# Design review: a minibinder against a pyridoxamine 5'-phosphate oxidase domain protein

The target is the pyridoxamine 5'-phosphate oxidase putative domain-containing protein.

Target sequence: MDETPTARLGAGKYLLITSYRRNGTGVDTPVWVVADGDALGVWTVADSWKVKRIRNRSDVRIAPCDVRGNPLGEAVEATAEICDAATTARYRRLIARKYGLVGRLTLLGSRLRRGTEGTVGIRLTPKAARSA

Starting binder sequence: SRAAVLLDVARKIEEKGREIKATFERLAPILARLGGTEEEFRELGEANYLEYQQAAQDVVDEPIKKGELN

Co-folded model of the target and the binder:
């Protein structure tokens, strides 16, 4: 009945992340998502503009979405953190578990094309879930 | 101009992703008879599409950032 923002946002296949350019313009990127306790995990290409935007400005907006990025539910504000290697490796295992064969093939393909260090995790903490 | 070329490249990358996704969707019933399921092949097309879409975004962001900095 009561579903936390994290449970709702991690339940679907895709998450829409809005990260922001220096001029404040939002850029919407649909990504795979995994649960990470009271947070959410994302695995992505390390050398990408979404990662650069998040390093520059850690506040983001997140919503459940379809593969094309059409929102399927209410957006929430969140804080994004770029993860260390250990957490990124844990997110790869969670991706393999959640997305099955497709996830494992995608992880393999990414490893062959970019190496292990060519990808990075992002931890997303909804701001409402961080009440003091 | 460089910006116009990069926008055209980004459009073509995204279009290619859509074509590959559609191909997986069309072939999924046939491929599933060789192993796996139709949903798995459709999802593989979707995973591929996400990668193309993100690559297209990165191509567009390069000229926007340089315009803002230069």
């Amino acid at each position: 009945m009561d579903e936390t923002p994290t449970a709702r946002l991690g339940a679907g296949k895709y998450l829409l992340i809005t990260s922001y350019r220096r001029n404040g313009t939002g850029v919407d990127t649909p990504v795979w998502v995994v649960a990470d306790g009271d947070a959410l995990g994302v695995w992505t290409v390390a050398d990408s503009w979404k990662v650069k935007r998040i390093r520059n400005r850690s506040d983001v907006r997140i919503a459940p979405c379809d593969v094309r990025g059409n929102p399927l539910g209410e957006a929430v504000e969140a804080t994004a953190e770029i993860c260390d290697a250990a957490t990124t490796a844990r997110y790869r295992r969670l991706i393999a578990r959640k997305y099955g064969l497709v996830g494992r093939l995608t992880l393999l393909g990414s490893r062959l094309r970019r190496g292990t260090e060519g990808t990075v995790g992002i931890r997303l903490t909804p701001k409402a879930a961080r009440s003091a | 101009s460089r910006a116009a070329v990069l926008l055209d490249v980004a459009r073509k990358i995204e279009e290619k992703g859509r074509e590959i996704k559609a191909t997986f969707e069309r072939l999924a019933p046939i491929l599933a008879r060789l192993g796996g399921t139709e949903e798995e092949f459709r999802e593989l097309g979707e995973a591929n599409y996400l990668e193309y879409q993100q690559a297209a975004q990165d191509v567009v962001d390069e000229p926007i950032k340089k315009g803002e900095l230069n």

All structures and effects on binding described here are computed predictions, and none has been measured.

## Helix 2 along the target's W49 and P30

The first design makes the mutation E62→D in the binder's helix 2, and it ranks far worse than the starting sequence, which remains the baseline. E62 rests against the target's W49. Aspartate keeps the charge but is one methylene shorter, and with it the binder can no longer be placed reliably. Reduced reach toward the indole ring may contribute, but that contact alone hardly explains so large a change.

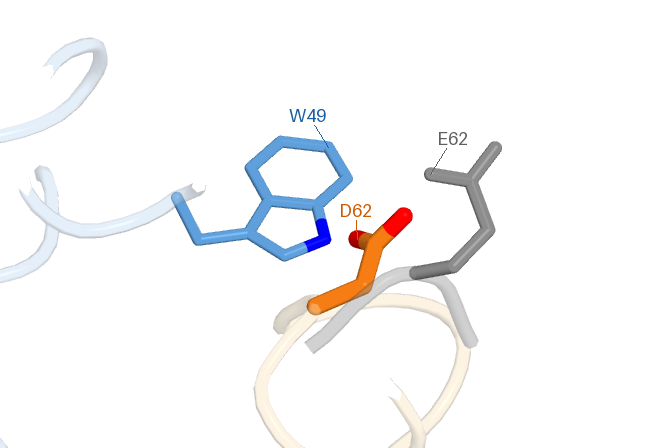
E62→D beside target W49, with the old side chain in gray, the new one in orange and the target in blue. Only one of the repeated predictions is pictured each time, with dashes for its possible hydrogen bonds; the text goes by what most predictions agree on, which may be fewer bonds.

With L50→A, in the middle of helix 2, predicted affinity falls sharply. The leucine sits against the target's Y14, P30 and V67, and the alanine variant has no dependable binding mode. A methyl group probably covers too little of this largely nonpolar patch. L50 stays.

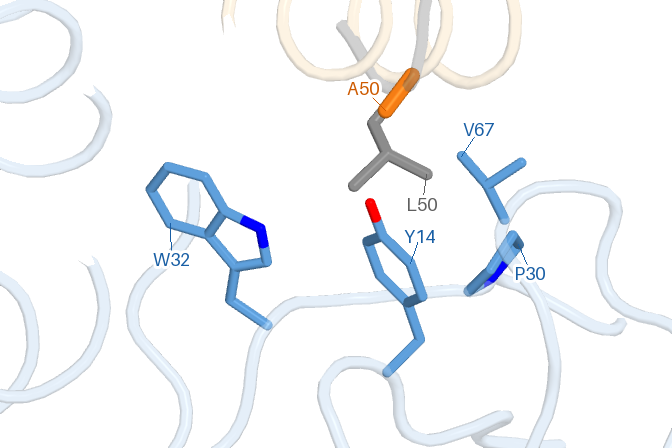
L50→A laid onto the baseline pose, with target Y14, P30, W32 and V67.

L50→K + K65→E scores far below the baseline and is dropped. Before the change, binder L50 meets the nonpolar patch and K65, near the end of helix 2, lies against target W49. Afterward the binder's position is uncertain. Putting a charged amine among the target's Y14, P30 and V67 is a plausible cost, although this design cannot separate the two mutations.

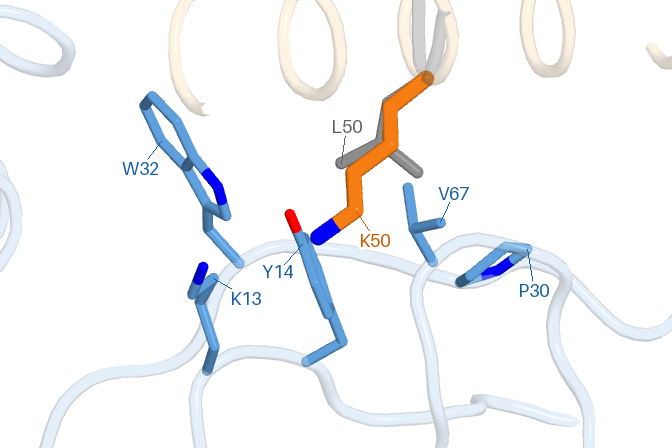
L50→K laid onto the baseline pose, with target K13, Y14, P30, W32 and V67.

D58→L is predicted to destabilize the complex severely. This helix 2 aspartate nestles against the target's S48 and W49 and hydrogen-bonds to the W49 backbone, where a target helix begins. Exposed backbone NH groups at the start of a helix are natural partners for a small carboxylate. Leucine cannot accept such a bond, which may be why no well-defined complex emerges. The baseline keeps D58.

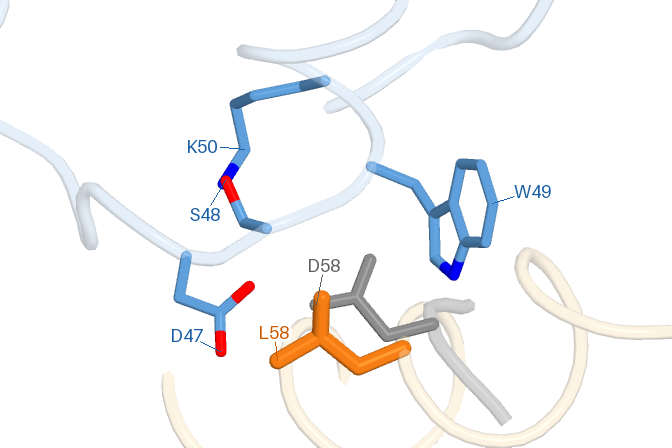
D58→L laid onto the baseline pose, with target D47, S48, W49 and K50.

## The target helix carrying L101, V102 and L105

E40→D, early in helix 2, ranks far better and becomes the new baseline. Glutamate and aspartate both only graze the target's L101 and V102, so the local contacts do not explain the gain. The differences appear elsewhere. On binder helix 1, L27 and I30 now meet target L105, and L31 meets target L101, while Q53 on helix 2 loses its contact with target P30. Aspartate is often favorable near the start of a helix, and it may adjust the binder so that the nonpolar face of helix 1 settles onto the target.

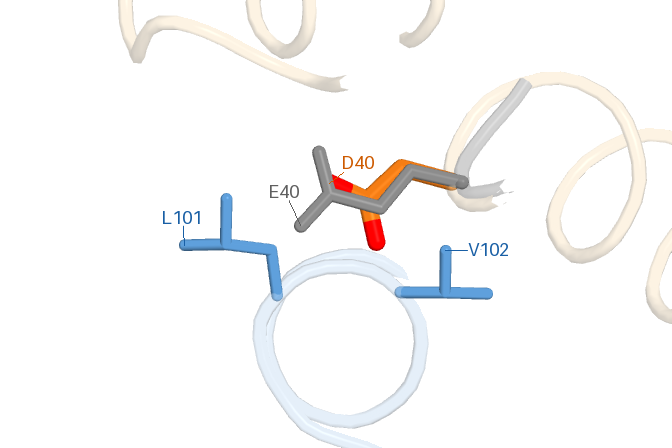
E40→D near target L101 and V102.

Predicted affinity falls steeply with L31→P + L44→R, and neither mutation is kept. In the baseline, L31 on helix 1 touches the target's L101 and L105, and L44 on helix 2 touches its V102. The variant cannot be docked with any certainty. Either change could be responsible, since proline tends to break a helix and arginine brings a charge to a nonpolar surface.

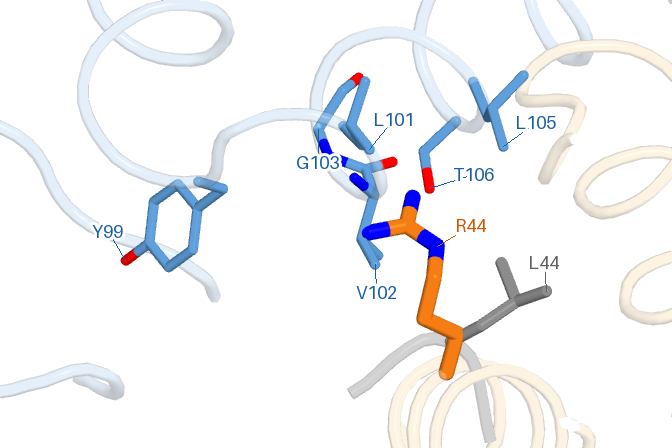
L44→R laid onto the baseline pose, with target Y99, L101, V102, G103, L105 and T106.

L31→F is computed to be strongly unfavorable. Phenylalanine keeps the leucine's contacts with target L101 and L105 and also reaches V102. Elsewhere, binder E46 gains packing against target Y14, but binder I30 comes away from target L105. The larger, stiffer ring may disturb how helix 1 sits, so touching more of the target at one position need not improve the overall fit. L31 is retained.

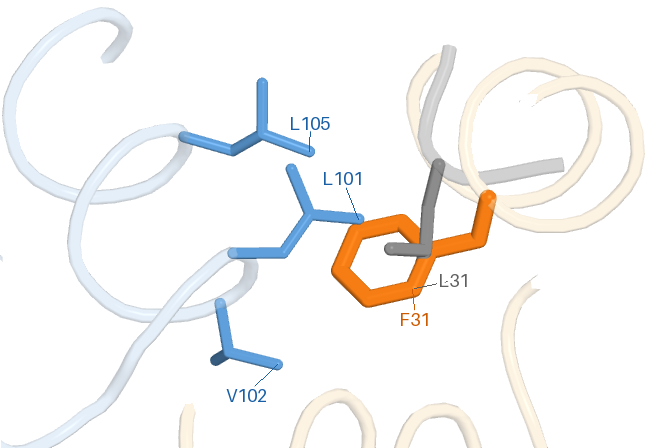
L31→F with target L101, V102 and L105.

## The target's arginines: R21 and R53, R113 and R114

On its own, K65→E scores above the baseline and is carried forward. The lysine lies against target W49 but holds its positive charge close to target R22. Glutamate keeps the W49 contact, leans on target R21 and forms salt bridges with R21 and R53. Elsewhere, binder Q57 gains packing against target T29, and binder Y49 loses a hydrogen bond to target R68. Exchanging repulsion for attraction is the likely benefit. The result also points to L50→K as the problem in the earlier pair, though that pair was made on a different baseline.

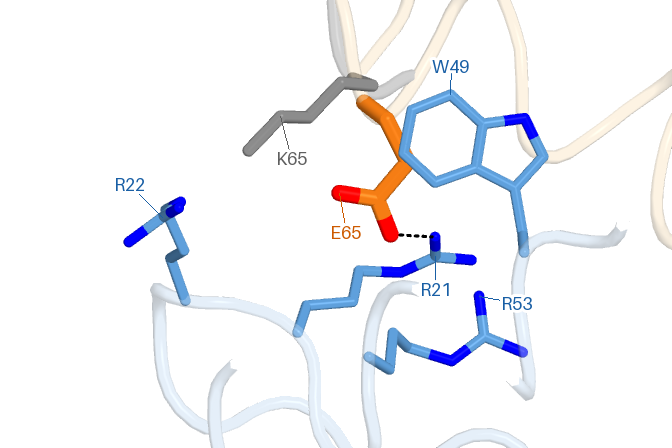
K65→E with target R21, R22, W49 and R53.

E51→Q, midway along helix 2, ranks about level with the baseline and is not adopted. The glutamate forms salt bridges with the target's R113 and R114, whereas the neutral amide only brushes its T106 and R113. These ion pairs seem to bring little net benefit, perhaps because pairing the charges costs them favorable interactions with water.

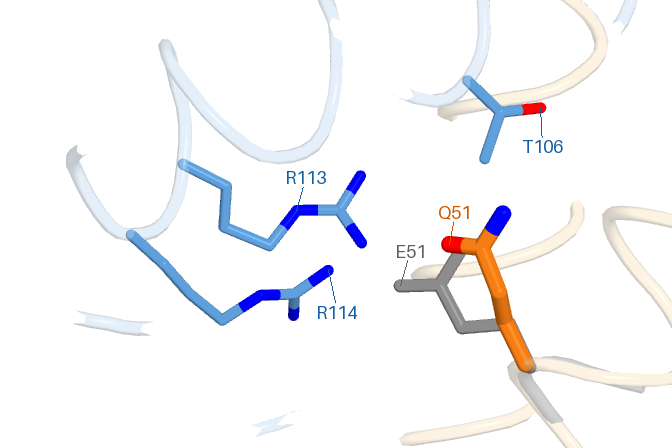
E51→Q with target T106, R113 and R114.

E51→L leaves predicted affinity essentially unchanged. Leucine gives up the salt bridges for a glancing contact with target T106, and binder Q54 loses its hydrogen bond to target K50. Position 51 apparently does not even require a polar side chain. The baseline stands.

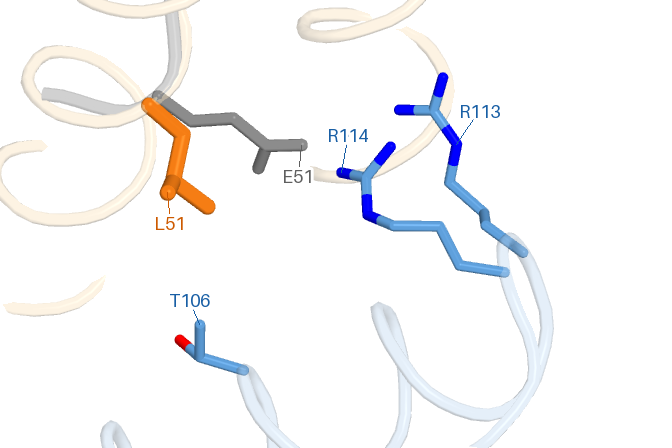
E51→L with target T106, R113 and R114.

The aromatic mutation E51→F is computed to be about neutral. In place of the salt bridges, the ring lies against the target's W32 and T106. Binder Y49 regains its hydrogen bond to target R68, while the bond from binder Q54 to target K50 is lost. The gains may offset the losses, or the position may simply matter little, which would also fit glutamine and leucine. E51 stays.

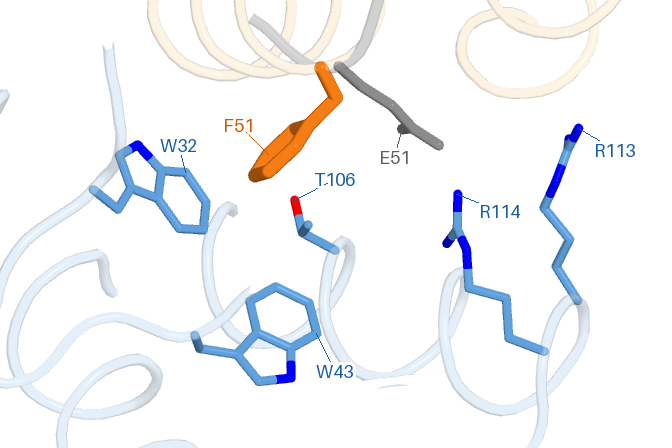
E51→F with target W32, W43, T106, R113 and R114.

## Helix 1 and the edges of the interface

L34→F, toward the end of helix 1, scores on a par with the baseline and is set aside. The leucine only skims the target's L101 and L105, and phenylalanine skims L101 alone. This position appears to lie too far out on the rim of the nonpolar patch for extra bulk to help.

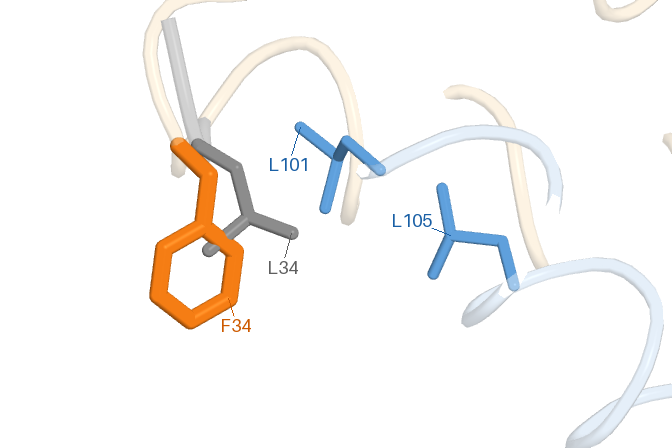
L34→F near target L101 and L105.

E62→R + I64→Q, both late in helix 2, ranks worse and is discarded. Arginine still lies against target W49 but lacks the hydrogen bond that E62 makes to it in this baseline. Glutamine keeps the isoleucine's contact with target R21, and farther away binder L27 separates from target L105. The missing bond, a positive charge near an arginine-rich surface, or poorer nonpolar packing at position 64 could each contribute. Neither mutation can be singled out.

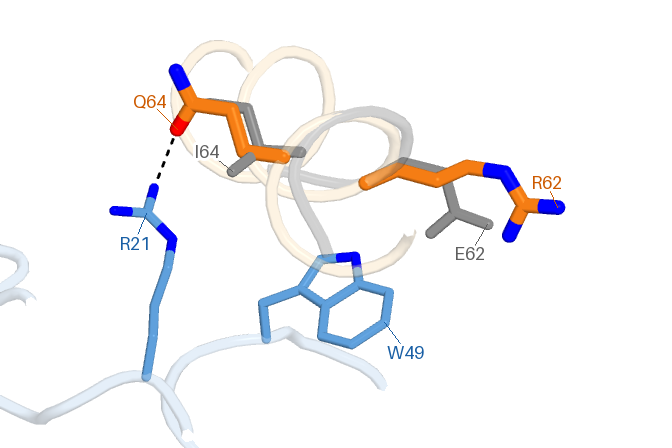
E62→R + I64→Q with target R21 and W49.

Predicted affinity holds steady with G17→A in helix 1. Neither residue makes a persistent contact with the target. Alanine generally favors a helix more than glycine does, but any such benefit does not show in the ranking, and the baseline keeps G17.

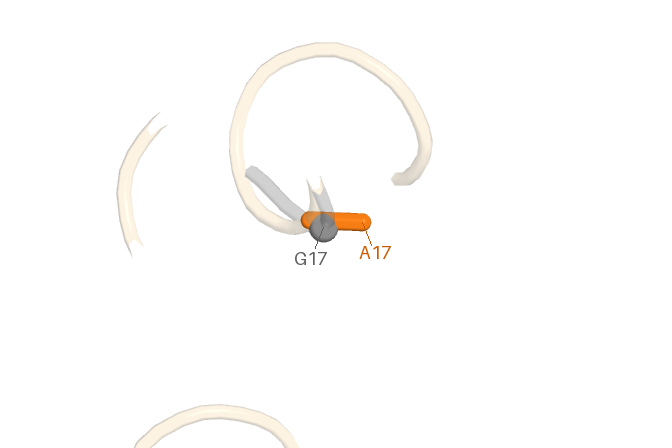
G17→A, with no target residue close enough to be drawn.

E51→H + E62→D, on helix 2, ranks about the same as the baseline and is not carried forward. Histidine trades the salt bridges to target R113 and R114 for contact with target W32. D62 keeps a hydrogen bond to target W49 but loses the packing against it. The salt bridge from binder E43 to target K13 and the hydrogen bond from binder Q54 to target K50 also disappear. E62→D was very unfavorable in the starting sequence, so its effect depends on context. The mutations adopted since may anchor the binder well enough to tolerate it, though compensation by H51 cannot be excluded.

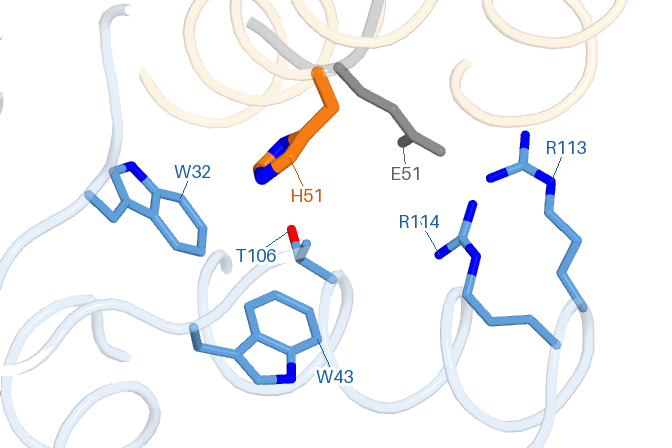
E51→H with target W32, W43, T106, R113 and R114.

I20→A + T23→E, both on helix 1, is predicted to stabilize the complex and becomes the baseline. Position 20 has no lasting target contact before or after. T23 already touches target R113, and glutamate keeps that contact while adding a salt bridge. Binder Y49 also recovers its hydrogen bond to target R68, and binder Q54 gains packing against target K50, although binder R26 now brings a like charge near R113. The new salt bridge is the most visible explanation, but neither mutation is tested alone, and A20 could act through the binder's own packing.

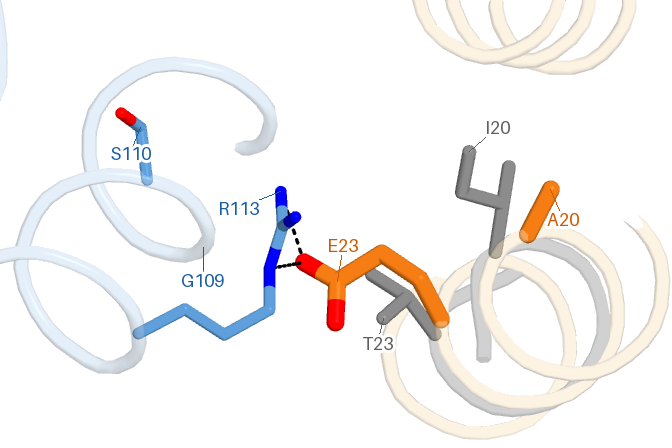
I20→A + T23→E with target G109, S110 and R113.

## Helix 2 at the target's S48, K13 and Y14

D58→Y scores far below the baseline and is rejected. The aspartate's contacts with target S48 and W49 vanish, including the backbone hydrogen bond, and the binder moves to a pose in which the tyrosine only grazes target P30. Binder L50 loses the target's V31 and W32, and binder Y49 loses its bond to target R68. Together with D58→L, this suggests that the site needs a compact hydrogen-bond acceptor.

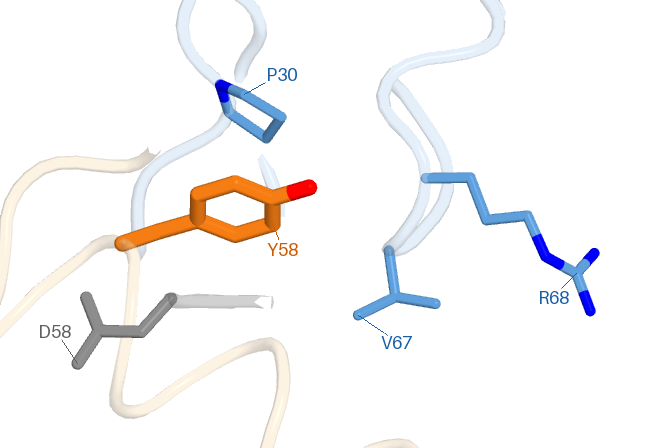
D58→Y, with the old binder laid onto the new pose and target P30, V67 and R68 drawn.

With E46→P, predicted affinity falls by a wide margin. The glutamate forms a salt bridge with target K13 and a hydrogen bond with target Y14, whereas proline holds no steady contact. The binder shifts, and on helix 1, E23 and R26 move away from target R113 while I30 leaves target L105. Proline both removes the polar contacts and probably distorts helix 2, and this design cannot tell those effects apart. E46 stays.

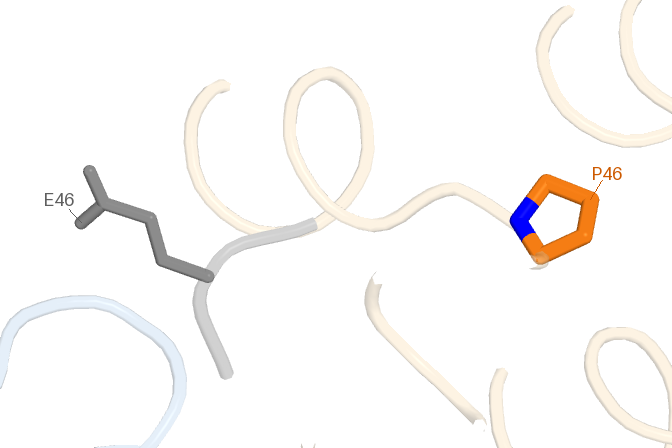
E46→P, with the old binder laid onto the new pose and no target residue close enough to be drawn.

E46→V ranks about even with the baseline and is not adopted. Valine also gives up the bonds to target K13 and Y14, but it meets target V67, as binder L50 now does too. The hydrogen bond from binder Y49 to target R68 and the packing of binder Q54 against target K50 are lost. Nonpolar contact can apparently stand in for the polar bonds here, which makes backbone distortion the likelier reason for the proline result.

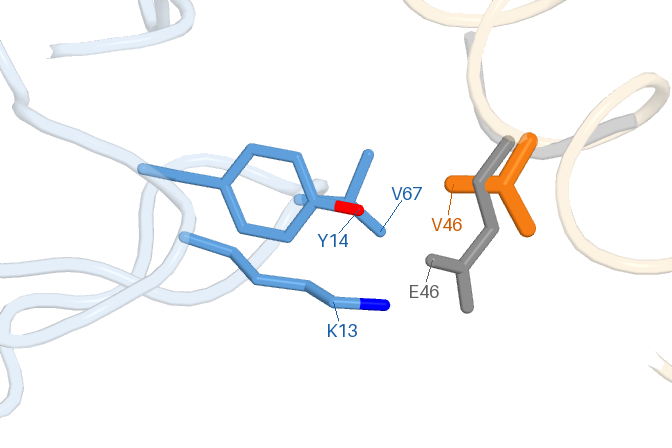
E46→V with target K13, Y14 and V67.

## The interface as a whole

The best design overall carries I20→A + T23→E + E40→D + K65→E. It ranks far better than the starting sequence, and its interface is predicted with confidence.

Final binder sequence: SRAAVLLDVARKIEEKGREAKAEFERLAPILARLGGTEEDFRELGEANYLEYQQAAQDVVDEPIEKGELN

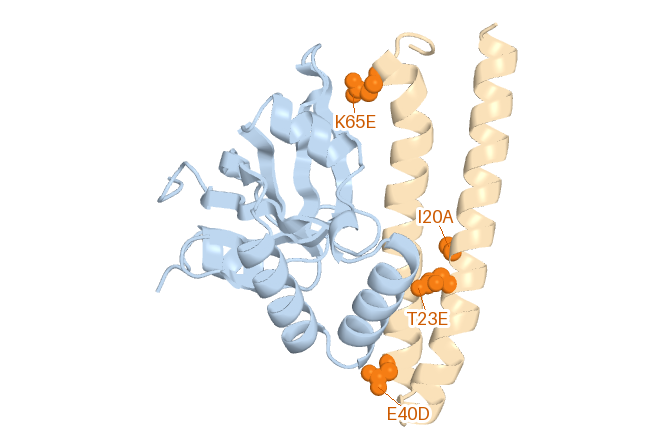
The final complex, with the target in pale blue, the binder in pale orange and the side chains that differ from the start as orange spheres.

The predictions favor a binder that covers two nonpolar areas of the target. On helix 2, L50 lies against the target's Y14, P30, V31 and W32, and the position appears to need a sizable hydrophobic side chain. On helix 1, the aliphatic L27, I30 and L31 cover target L101 and L105, while L44 from helix 2 meets the adjacent V102. Aspartate is strongly favored over glutamate at binder position 40, apparently for indirect reasons.

Around these areas, the predictions favor acidic side chains. Binder D58 supplies a small acceptor for the target's W49 backbone, and D61 and E65 pair with target R21 and R53. Binder E23 pairs with target R113, though its benefit is seen only together with A20. Binder Q54 and Q57 hydrogen-bond to the target strand from D28 to P30, but their importance is untested.

Not every salt bridge is needed: binder position 51 accepts varied side chains, and position 46 accepts valine. The changes to avoid, according to the predictions, are a small or positively charged residue at 50, bulky replacements at 58, phenylalanine at 31, proline within the contacting helices, and positive charge facing the target's arginines around W49.